# A nanobody against a response regulatory domain protein from Aestuariivirga

Target sequence: MEKRLRSARVELLDQCLVVEDDSIIRLDLEQTLKGFGLKHVHGASTLEAAAEIISSSPIRFAVLDYNIGPSNTVAMAEALVASGVPALFLTAYGTSVELPESLSRMQVLAKPFSSELLAEAMLKELGRLSPPAEPDVCDGGCCV

Starting nanobody sequence: EVQLVESGGGLVQAGGSLRLSCVASGIISSNSQMAWYRQPPGNERDWVATILNGYSAAADSVKGRFTVSRDNAKNTLYLQMNSLEPEDTATYYCWDNRSGIWGQGTLVTVSS

The predicted pose of the binder on its target:
């Protein structure tokens, strides 16, 4: 008997979103993430631009500046997590971050941080995901 | 077709060290995300450490004691385990993200 495989996450690092309103910081993040091996990194300077990217691209990971303009990214992070997309927050030094229970385990990095710390936070957030299922029978369109 | 074969497990005293190897047969990209997981007896498989393009991270429970590395010329992923504790007893599995393939596992037993 062969169980059907559940949908497996094949390329977790295919599409990444960066939400950061400072253009210098945003460009640096994009280049750093591409240096980790991420294929596609989308930058957004507003919540509206980020929402458009999320609706038009299969985002697999997100790096969110906690504060953006006069708002914050908490609701966006909740939506991403609810849809199974891992994310992490960036915060300014000394900023208190108040997170709902749904985001209590999310990685939060204070600025400034090294490329190594960003990579570590990203890989830890990805590791929190359930391991891919062992080969089993799928119930639909993801058989191997 | 990718296959992964772990080796290096065994019985070791607490405080000891082991080095696990995972040899891949077939084509593995040097940029591929590869990881070690472990399954303690009677428990679910837990993340141990990941390597991606020269960057690595480990679970908090093993940080500072375990190091993941890769030798692309030998197509081999390593896990260096130091300061082993009885809680590290588990079957250790190698995983390749791009292919979705798991190895067969290698048992590590840490005695007090």

The target is a response regulatory domain-containing protein from Aestuariivirga. The site takes in the target's loop from R9 to L13, the region around F36, a helix face running from E116 to G127, and the proline-rich stretch that follows. The binder's CDR1 and CDR3 lie near the loop, CDR2 faces F36 and the helix, and framework residues cover the helix end and the prolines. Numbering is sequential along each chain and follows no antibody scheme.

All structures and outcomes here come from computation, not experiment. Each mutant is made from, and compared with, the reference: the best design up to that point.

## The target's R9 to L13 loop

The first substitution is Q33->I in CDR1, where the glutamine only grazes the target's L13. The Q33->I form of the binder is predicted to grip the target more tightly, and it becomes the reference. I33 rests against the target's L12 and L13, and the binder's N97 also settles onto L12. Some contacts elsewhere lapse, including a hydrogen bond from the binder's N53 to the target's G35 backbone. A branched hydrocarbon probably suits the two leucines well enough to outweigh these losses.

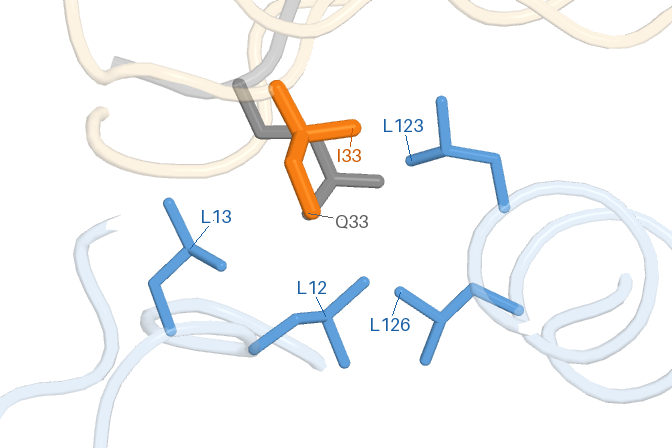
Q33->I is shown near the target's L12, L13, L123 and L126, with the old side chain gray, the new one orange and target residues blue. Only one of the repeated predictions is pictured each time, with dashes for its possible hydrogen bonds; only those that persist from model to model count as bonds in the text.

In CDR3, N97 lies against the target's L12 and hydrogen-bonds to its backbone. If the binder is given N97->D, it is expected to bind the target better, so this substitution is also carried forward. D97 keeps the asparagine's contacts, touches the target's E11, and adds a salt bridge and a backbone hydrogen bond with the target's R9. Aspartate has nearly the shape of asparagine, so it likely gains a charge pair without disturbing the fit, despite the like charge of E11 nearby.

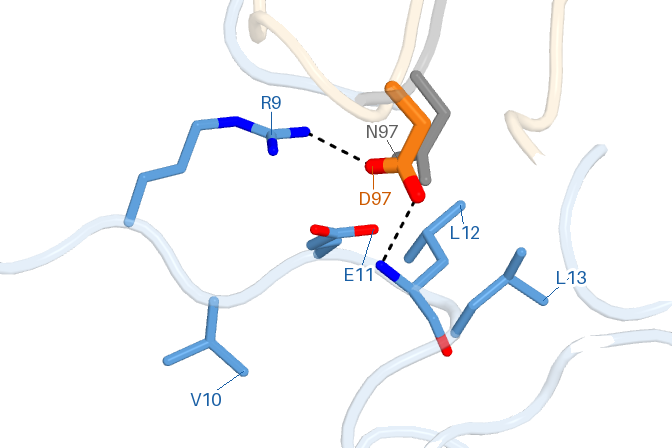
N97->D is shown beside the target's R9, E11, L12 and L13.

## The helix face and P132

The next mutant combines S56->H in CDR2 with W95->L in CDR3. S56 hardly reaches the target's E120 and L123, while W95 contacts the target's L12 and P132. The interaction made by this variant is predicted to lose strength against the reference. H56 stays as peripheral as the serine. L95 keeps P132 but loses L12, and the binder's I33 and L52 lose their contacts with the target's L12–L13 pair, although its R98 gains a salt bridge to the target's D14. Removing the large ring may loosen this hydrophobic cluster, but the two substitutions are not tested apart.

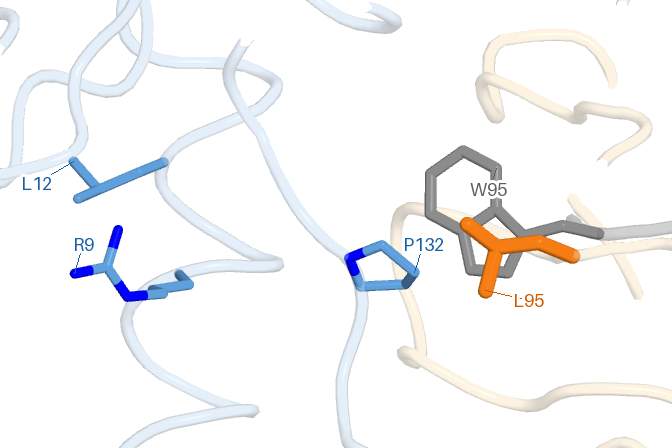
W95->L is shown with the target's R9, L12 and P132.

A57 in CDR2 sits against the target's L123 and K124. Introducing A57->D into the binder sharply lowers its predicted affinity for the target. D57 forms a salt bridge with K124 but gives up the alanine's close packing. The binder's T50 also leaves L123, and its K63 loses a salt bridge to the target's E120. This spot seems to need a small nonpolar group, and a new charge pair does not make up for its removal.

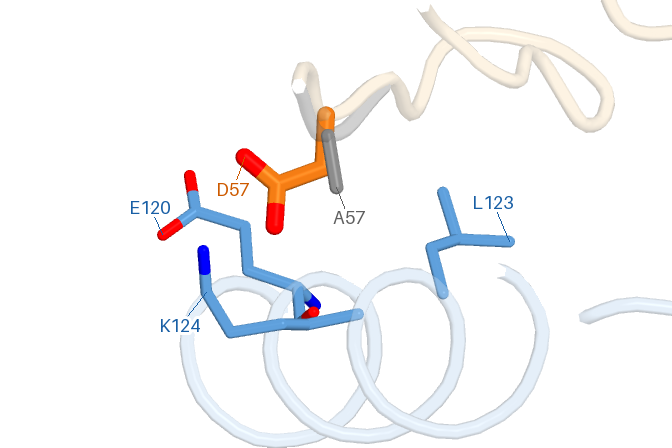
A57->D is shown facing the target's E120, L123 and K124.

## CDR3 around R9 and E11

G100 in CDR3 makes only glancing contact with the target's R9. Following G100->W, the binder is expected to bind less tightly. The tryptophan lies against the target's R9 and P132, but the binder's D97 loses its salt bridge and backbone hydrogen bond to R9, along with its contact with the target's E11. The ring apparently gains surface at the cost of more valuable polar interactions.

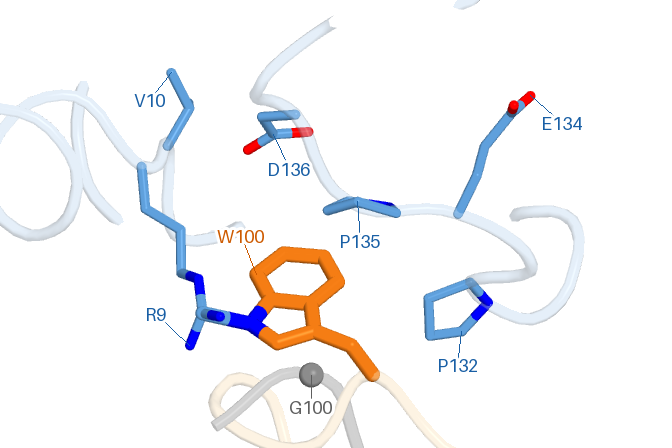
G100->W is shown near the target's R9, P132, E134 and P135, with the old binder laid onto the new pose.

Two changes are next made together, D97->N and R98->N. In the reference, D97 engages the target's R9, E11 and L12, and R98 forms a salt bridge with E11 while sitting near the like charge of the target's K39. The predicted outcome for binding is a decline. N97 only brushes the target's L13, and N98 touches E11 without a charge pair. The binder's I33 and L52 each lose a leucine contact too. Asparagine at 97 has already fared worse than aspartate, so that reversal could explain the decline whatever N98 contributes.

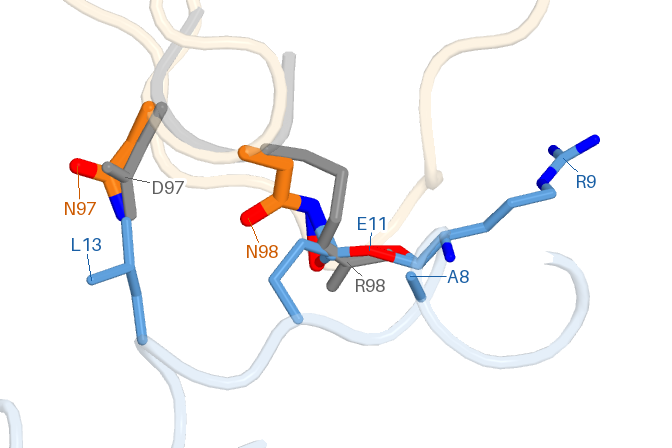
D97->N and R98->N are shown near the target's R9, E11 and L13, with the old binder laid onto the new pose.

D97->H replaces only the aspartate that pairs with the target's R9. The D97->H form is predicted to hold the target less tightly. Histidine still contacts the target's E11 and L12 and hydrogen-bonds to the L12 backbone, but the links to R9 disappear. The binder's I33, L52 and A57 also lose some packing. Satisfying the L12 backbone appears insufficient without a negative charge for the arginine.

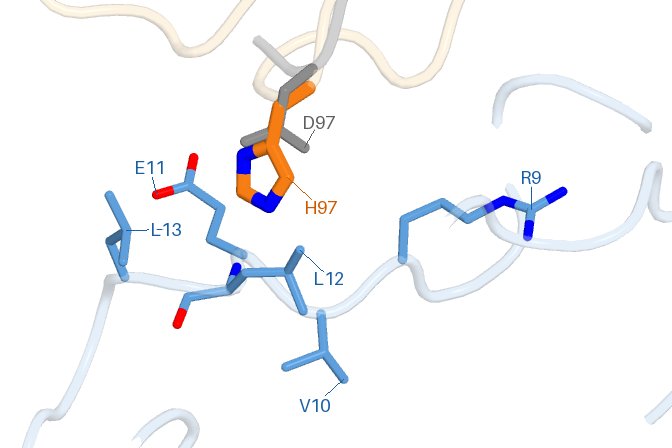
D97->H is shown beside the target's R9, E11, L12 and L13.

G100->V puts a branched side chain where glycine just reaches the target's R9. Given this substitution, the binder is predicted to bind worse. V100 contacts R9, but the binder's D97 loses its backbone hydrogen bond to that residue, and its I33 leaves the target's L12. As with tryptophan, nonpolar bulk here seems to disturb the neighboring interactions while offering the arginine no charge in return.

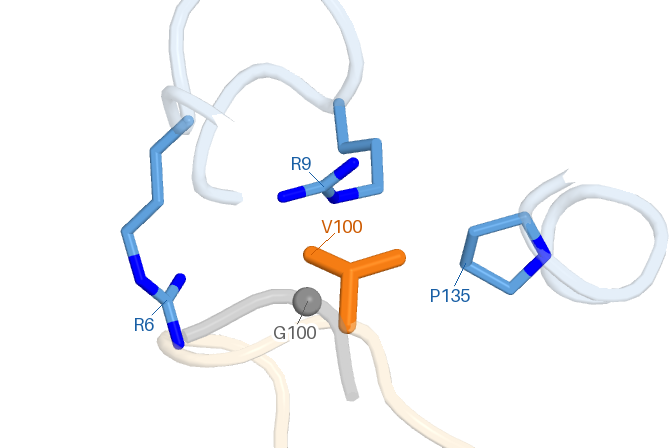
G100->V is shown with the target's R6, R9 and P135.

## CDR2 near F36 and CDR3 near E11

Y55 in CDR2 contacts the target's F36, E116 and A119. The interaction made by the Y55->N variant is predicted to keep about the strength of the reference, which stays unchanged. N55 retains only the contact with A119. The ring's other contacts therefore seem to contribute little, a reminder that touching the target does not make a residue essential.

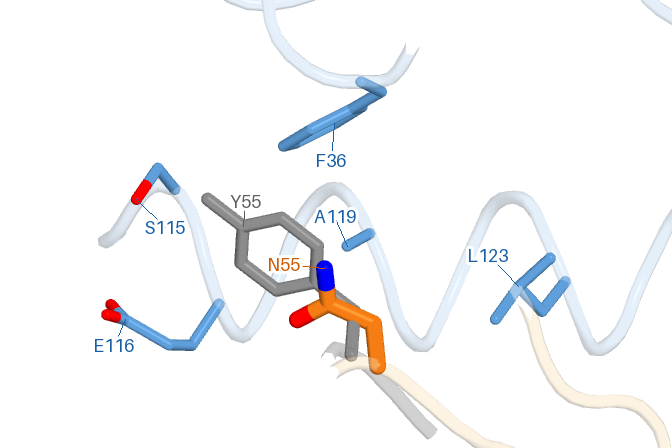
Y55->N is shown near the target's F36, E116 and A119.

Another mutant pairs Y55->E, at the same tyrosine, with S56->G, at the serine that skims the target's E120 and L123. Introducing both lowers the computed affinity. E55 touches the target's E116 and A119 but brings a negative charge close to that of E116, while G56 remains marginal. Since asparagine is tolerated at 55, repulsion is a more plausible cause than loss of the ring. Added backbone flexibility from the glycine could also contribute.

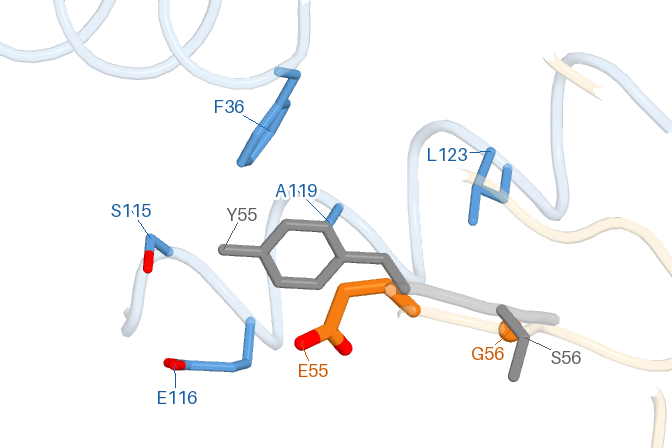
Y55->E and S56->G are shown with the target's F36, E116, A119 and L123.

In CDR3, D97->N and R98->A alter the residues that form salt bridges with the target's R9 and E11, respectively. Following these substitutions, the binder is predicted to bind less tightly. N97 keeps the contact and backbone hydrogen bond with the target's L12 but not the links to R9, and A98 scarcely reaches R9 or E11. The missing aspartate is again a sufficient explanation, leaving the value of R98 unresolved.

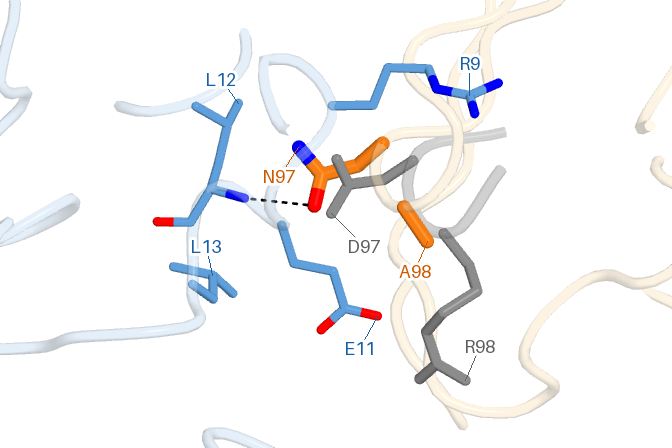
D97->N and R98->A are shown beside the target's R9, E11, L12 and L13.

The substitution L52->T changes a CDR2 leucine nestled among the target's L13, F36 and L123. The modelled outcome for binding is a decline. T52 hydrogen-bonds to the F36 backbone and keeps L123, but it no longer packs against L13 or F36. The shorter, more polar side chain probably underfills this hydrophobic patch, and the hydrogen bond does not compensate.

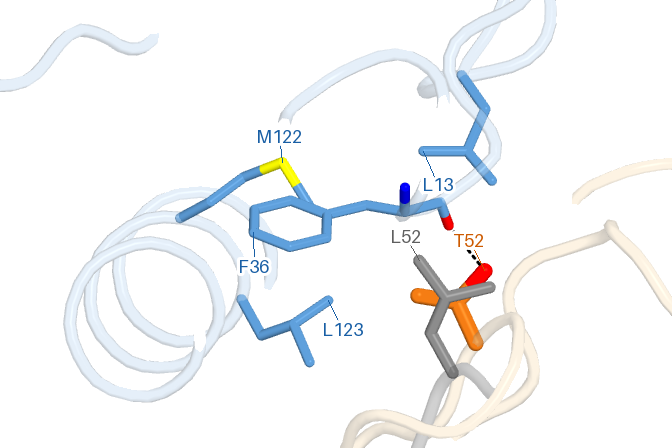
L52->T is shown among the target's L13, F36, M122 and L123.

L52->P replaces the same leucine, with its contacts to the target's L13, F36 and L123. The L52->P form is predicted to grip the target far less tightly. The complex cannot be modelled reliably, so no new contacts can be assigned. Proline lacks leucine's reach and restricts the backbone, which may distort CDR2.

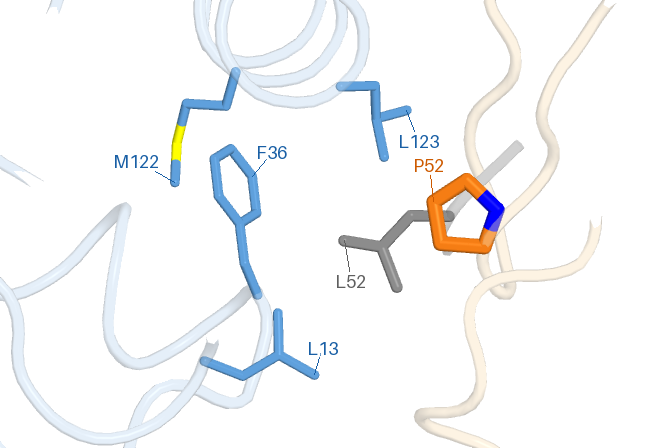
L52->P is shown with the target's L13, F36, M122 and L123.

## CDR3 at the loop and CDR2 at the helix

D97->L puts a hydrocarbon in place of the aspartate that engages the target's R9, E11 and L12. With this substitution, the binder is expected to bind worse. L97 contacts the target's L13 instead, and the aspartate's salt bridge and hydrogen bonds are gone. The binder's I33, L52 and A57 lose packing as well. Although leucines lie nearby, this position evidently serves the loop's charge and backbone.

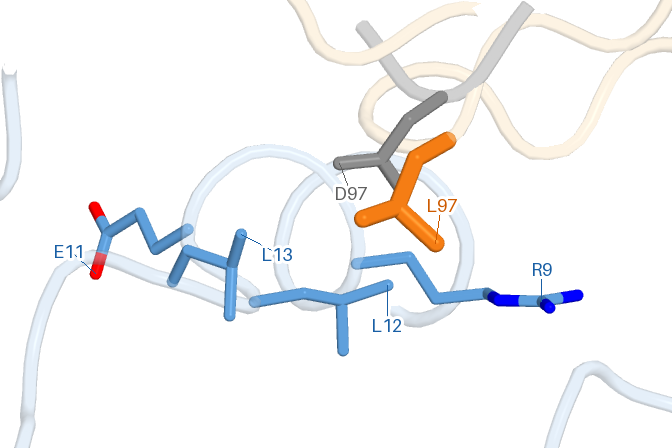
D97->L is shown beside the target's R9, E11, L12 and L13.

The next mutant carries R98->V and G100->D. R98 pairs with the target's E11 and lies near its K39, while G100 sits at the fringe of the target's R9. The interaction made by this variant is predicted to gain strength, and it becomes the reference. V98 has little contact with E11, so that salt bridge is lost, but so is the like-charge approach to K39. D100 lies against R9 and forms a salt bridge with it, while the binder's D97 keeps its own. Added charge pairing at R9 and relief of repulsion may both help, and neither substitution can be credited alone.

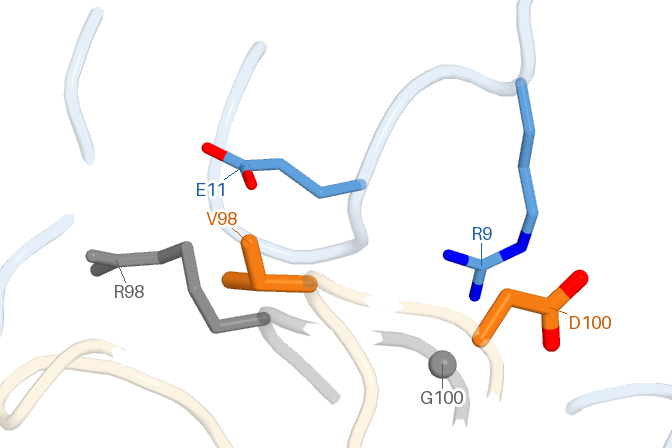
R98->V and G100->D are shown with the target's R9 and E11.

A57->N and W95->I come together. In the new reference, A57 contacts the target's E120, L123 and K124, and W95 contacts the target's L12. Introducing the pair greatly lowers the predicted affinity, and no trustworthy arrangement of the complex emerges. Contacts thus cannot explain the result, though it agrees with the earlier mutants that put a larger polar group at 57 or a smaller side chain at 95.

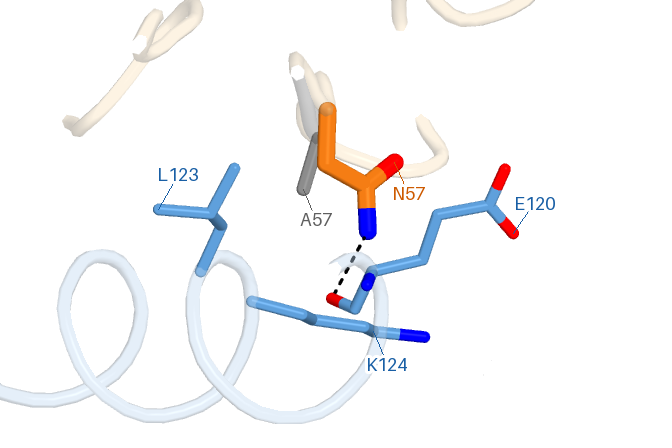
A57->N is shown facing the target's E120, L123 and K124.

D97->N and D100->G replace both aspartates that pair with the target's R9. Following these substitutions, the binder is expected to bind much less tightly. N97 merely touches R9, with no salt bridge or hydrogen bond, and G100 grazes the target's L5. The binder's W95 leaves the target's L12, and its A57 leaves K124. With no acidic partner for the arginine, CDR3 probably loses its anchor.

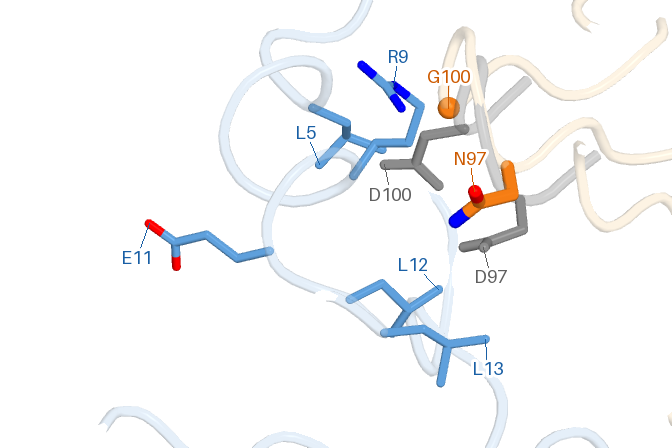
D97->N and D100->G are shown near the target's L5, R9, E11 and L12.

The change D97->V leaves D100 in place and replaces the aspartate that links the target's R9 and L12. The predicted outcome for binding is a steep decline. V97 makes only faint contact with either residue. The binder's D100 loses its packing against R9, and its W95 and A57 again lose L12 and K124 of the target. D100 apparently cannot stand in for D97, which may hold the whole loop in position.

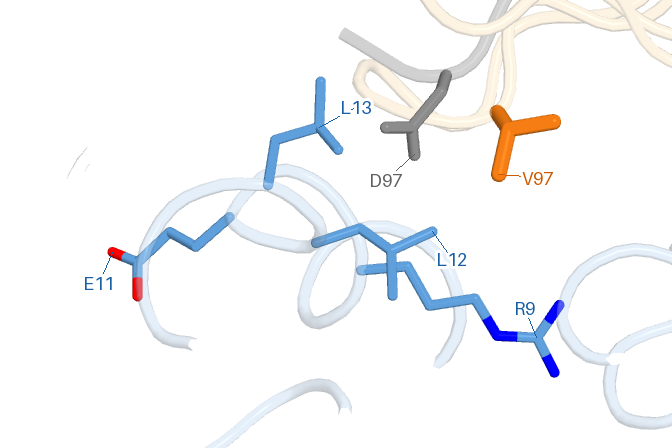
D97->V is shown beside the target's R9, E11, L12 and L13.

## What the target wants from a binder

The best design overall carries Q33->I, N97->D, R98->V and G100->D. It is predicted to bind far better than the starting nanobody, and its interface is modelled with confidence.

Final nanobody sequence: EVQLVESGGGLVQAGGSLRLSCVASGIISSNSIMAWYRQPPGNERDWVATILNGYSAAADSVKGRFTVSRDNAKNTLYLQMNSLEPEDTATYYCWDDVSDIWGQGTLVTVSS

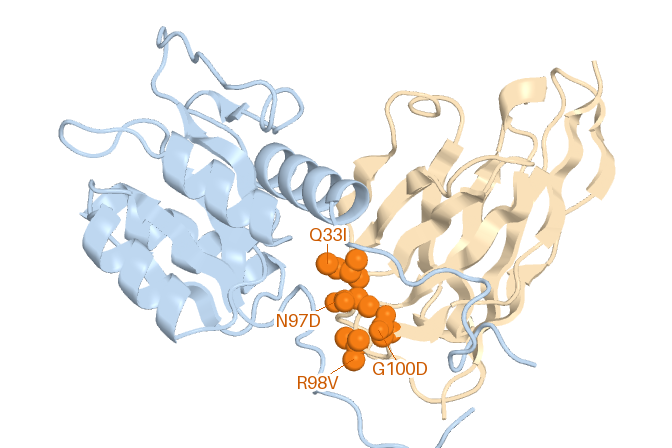
The whole final complex is shown with the target pale blue, the binder pale orange and the side chains that differ from the start as orange spheres.

The predictions favor acidic side chains around the target's R9. The clearest case is aspartate at binder position 97, which pairs with the arginine and hydrogen-bonds to the L12 backbone. Asparagine, histidine, leucine and valine are all predicted to fare worse there. Aspartate at 100 is favored in combination with valine at 98, so the salt bridge to the target's E11 appears dispensable in that setting.

They also favor hydrophobic cover for the target's L12, L13 and L123, supplied by the binder's I33, L52 and the small A57. W95 is worth keeping against the target's L12, although it is changed only in double mutants. Binder position 55 accepts either tyrosine or asparagine. Framework contacts, such as those of the binder's W47 and D60 with the target's K124, remain untested.

The predictions argue against nonpolar bulk at binder position 100, threonine or proline at 52, and larger polar side chains at 57, even one that gains a salt bridge. With less certainty, they also disfavor an acid at 55, beside the target's E116.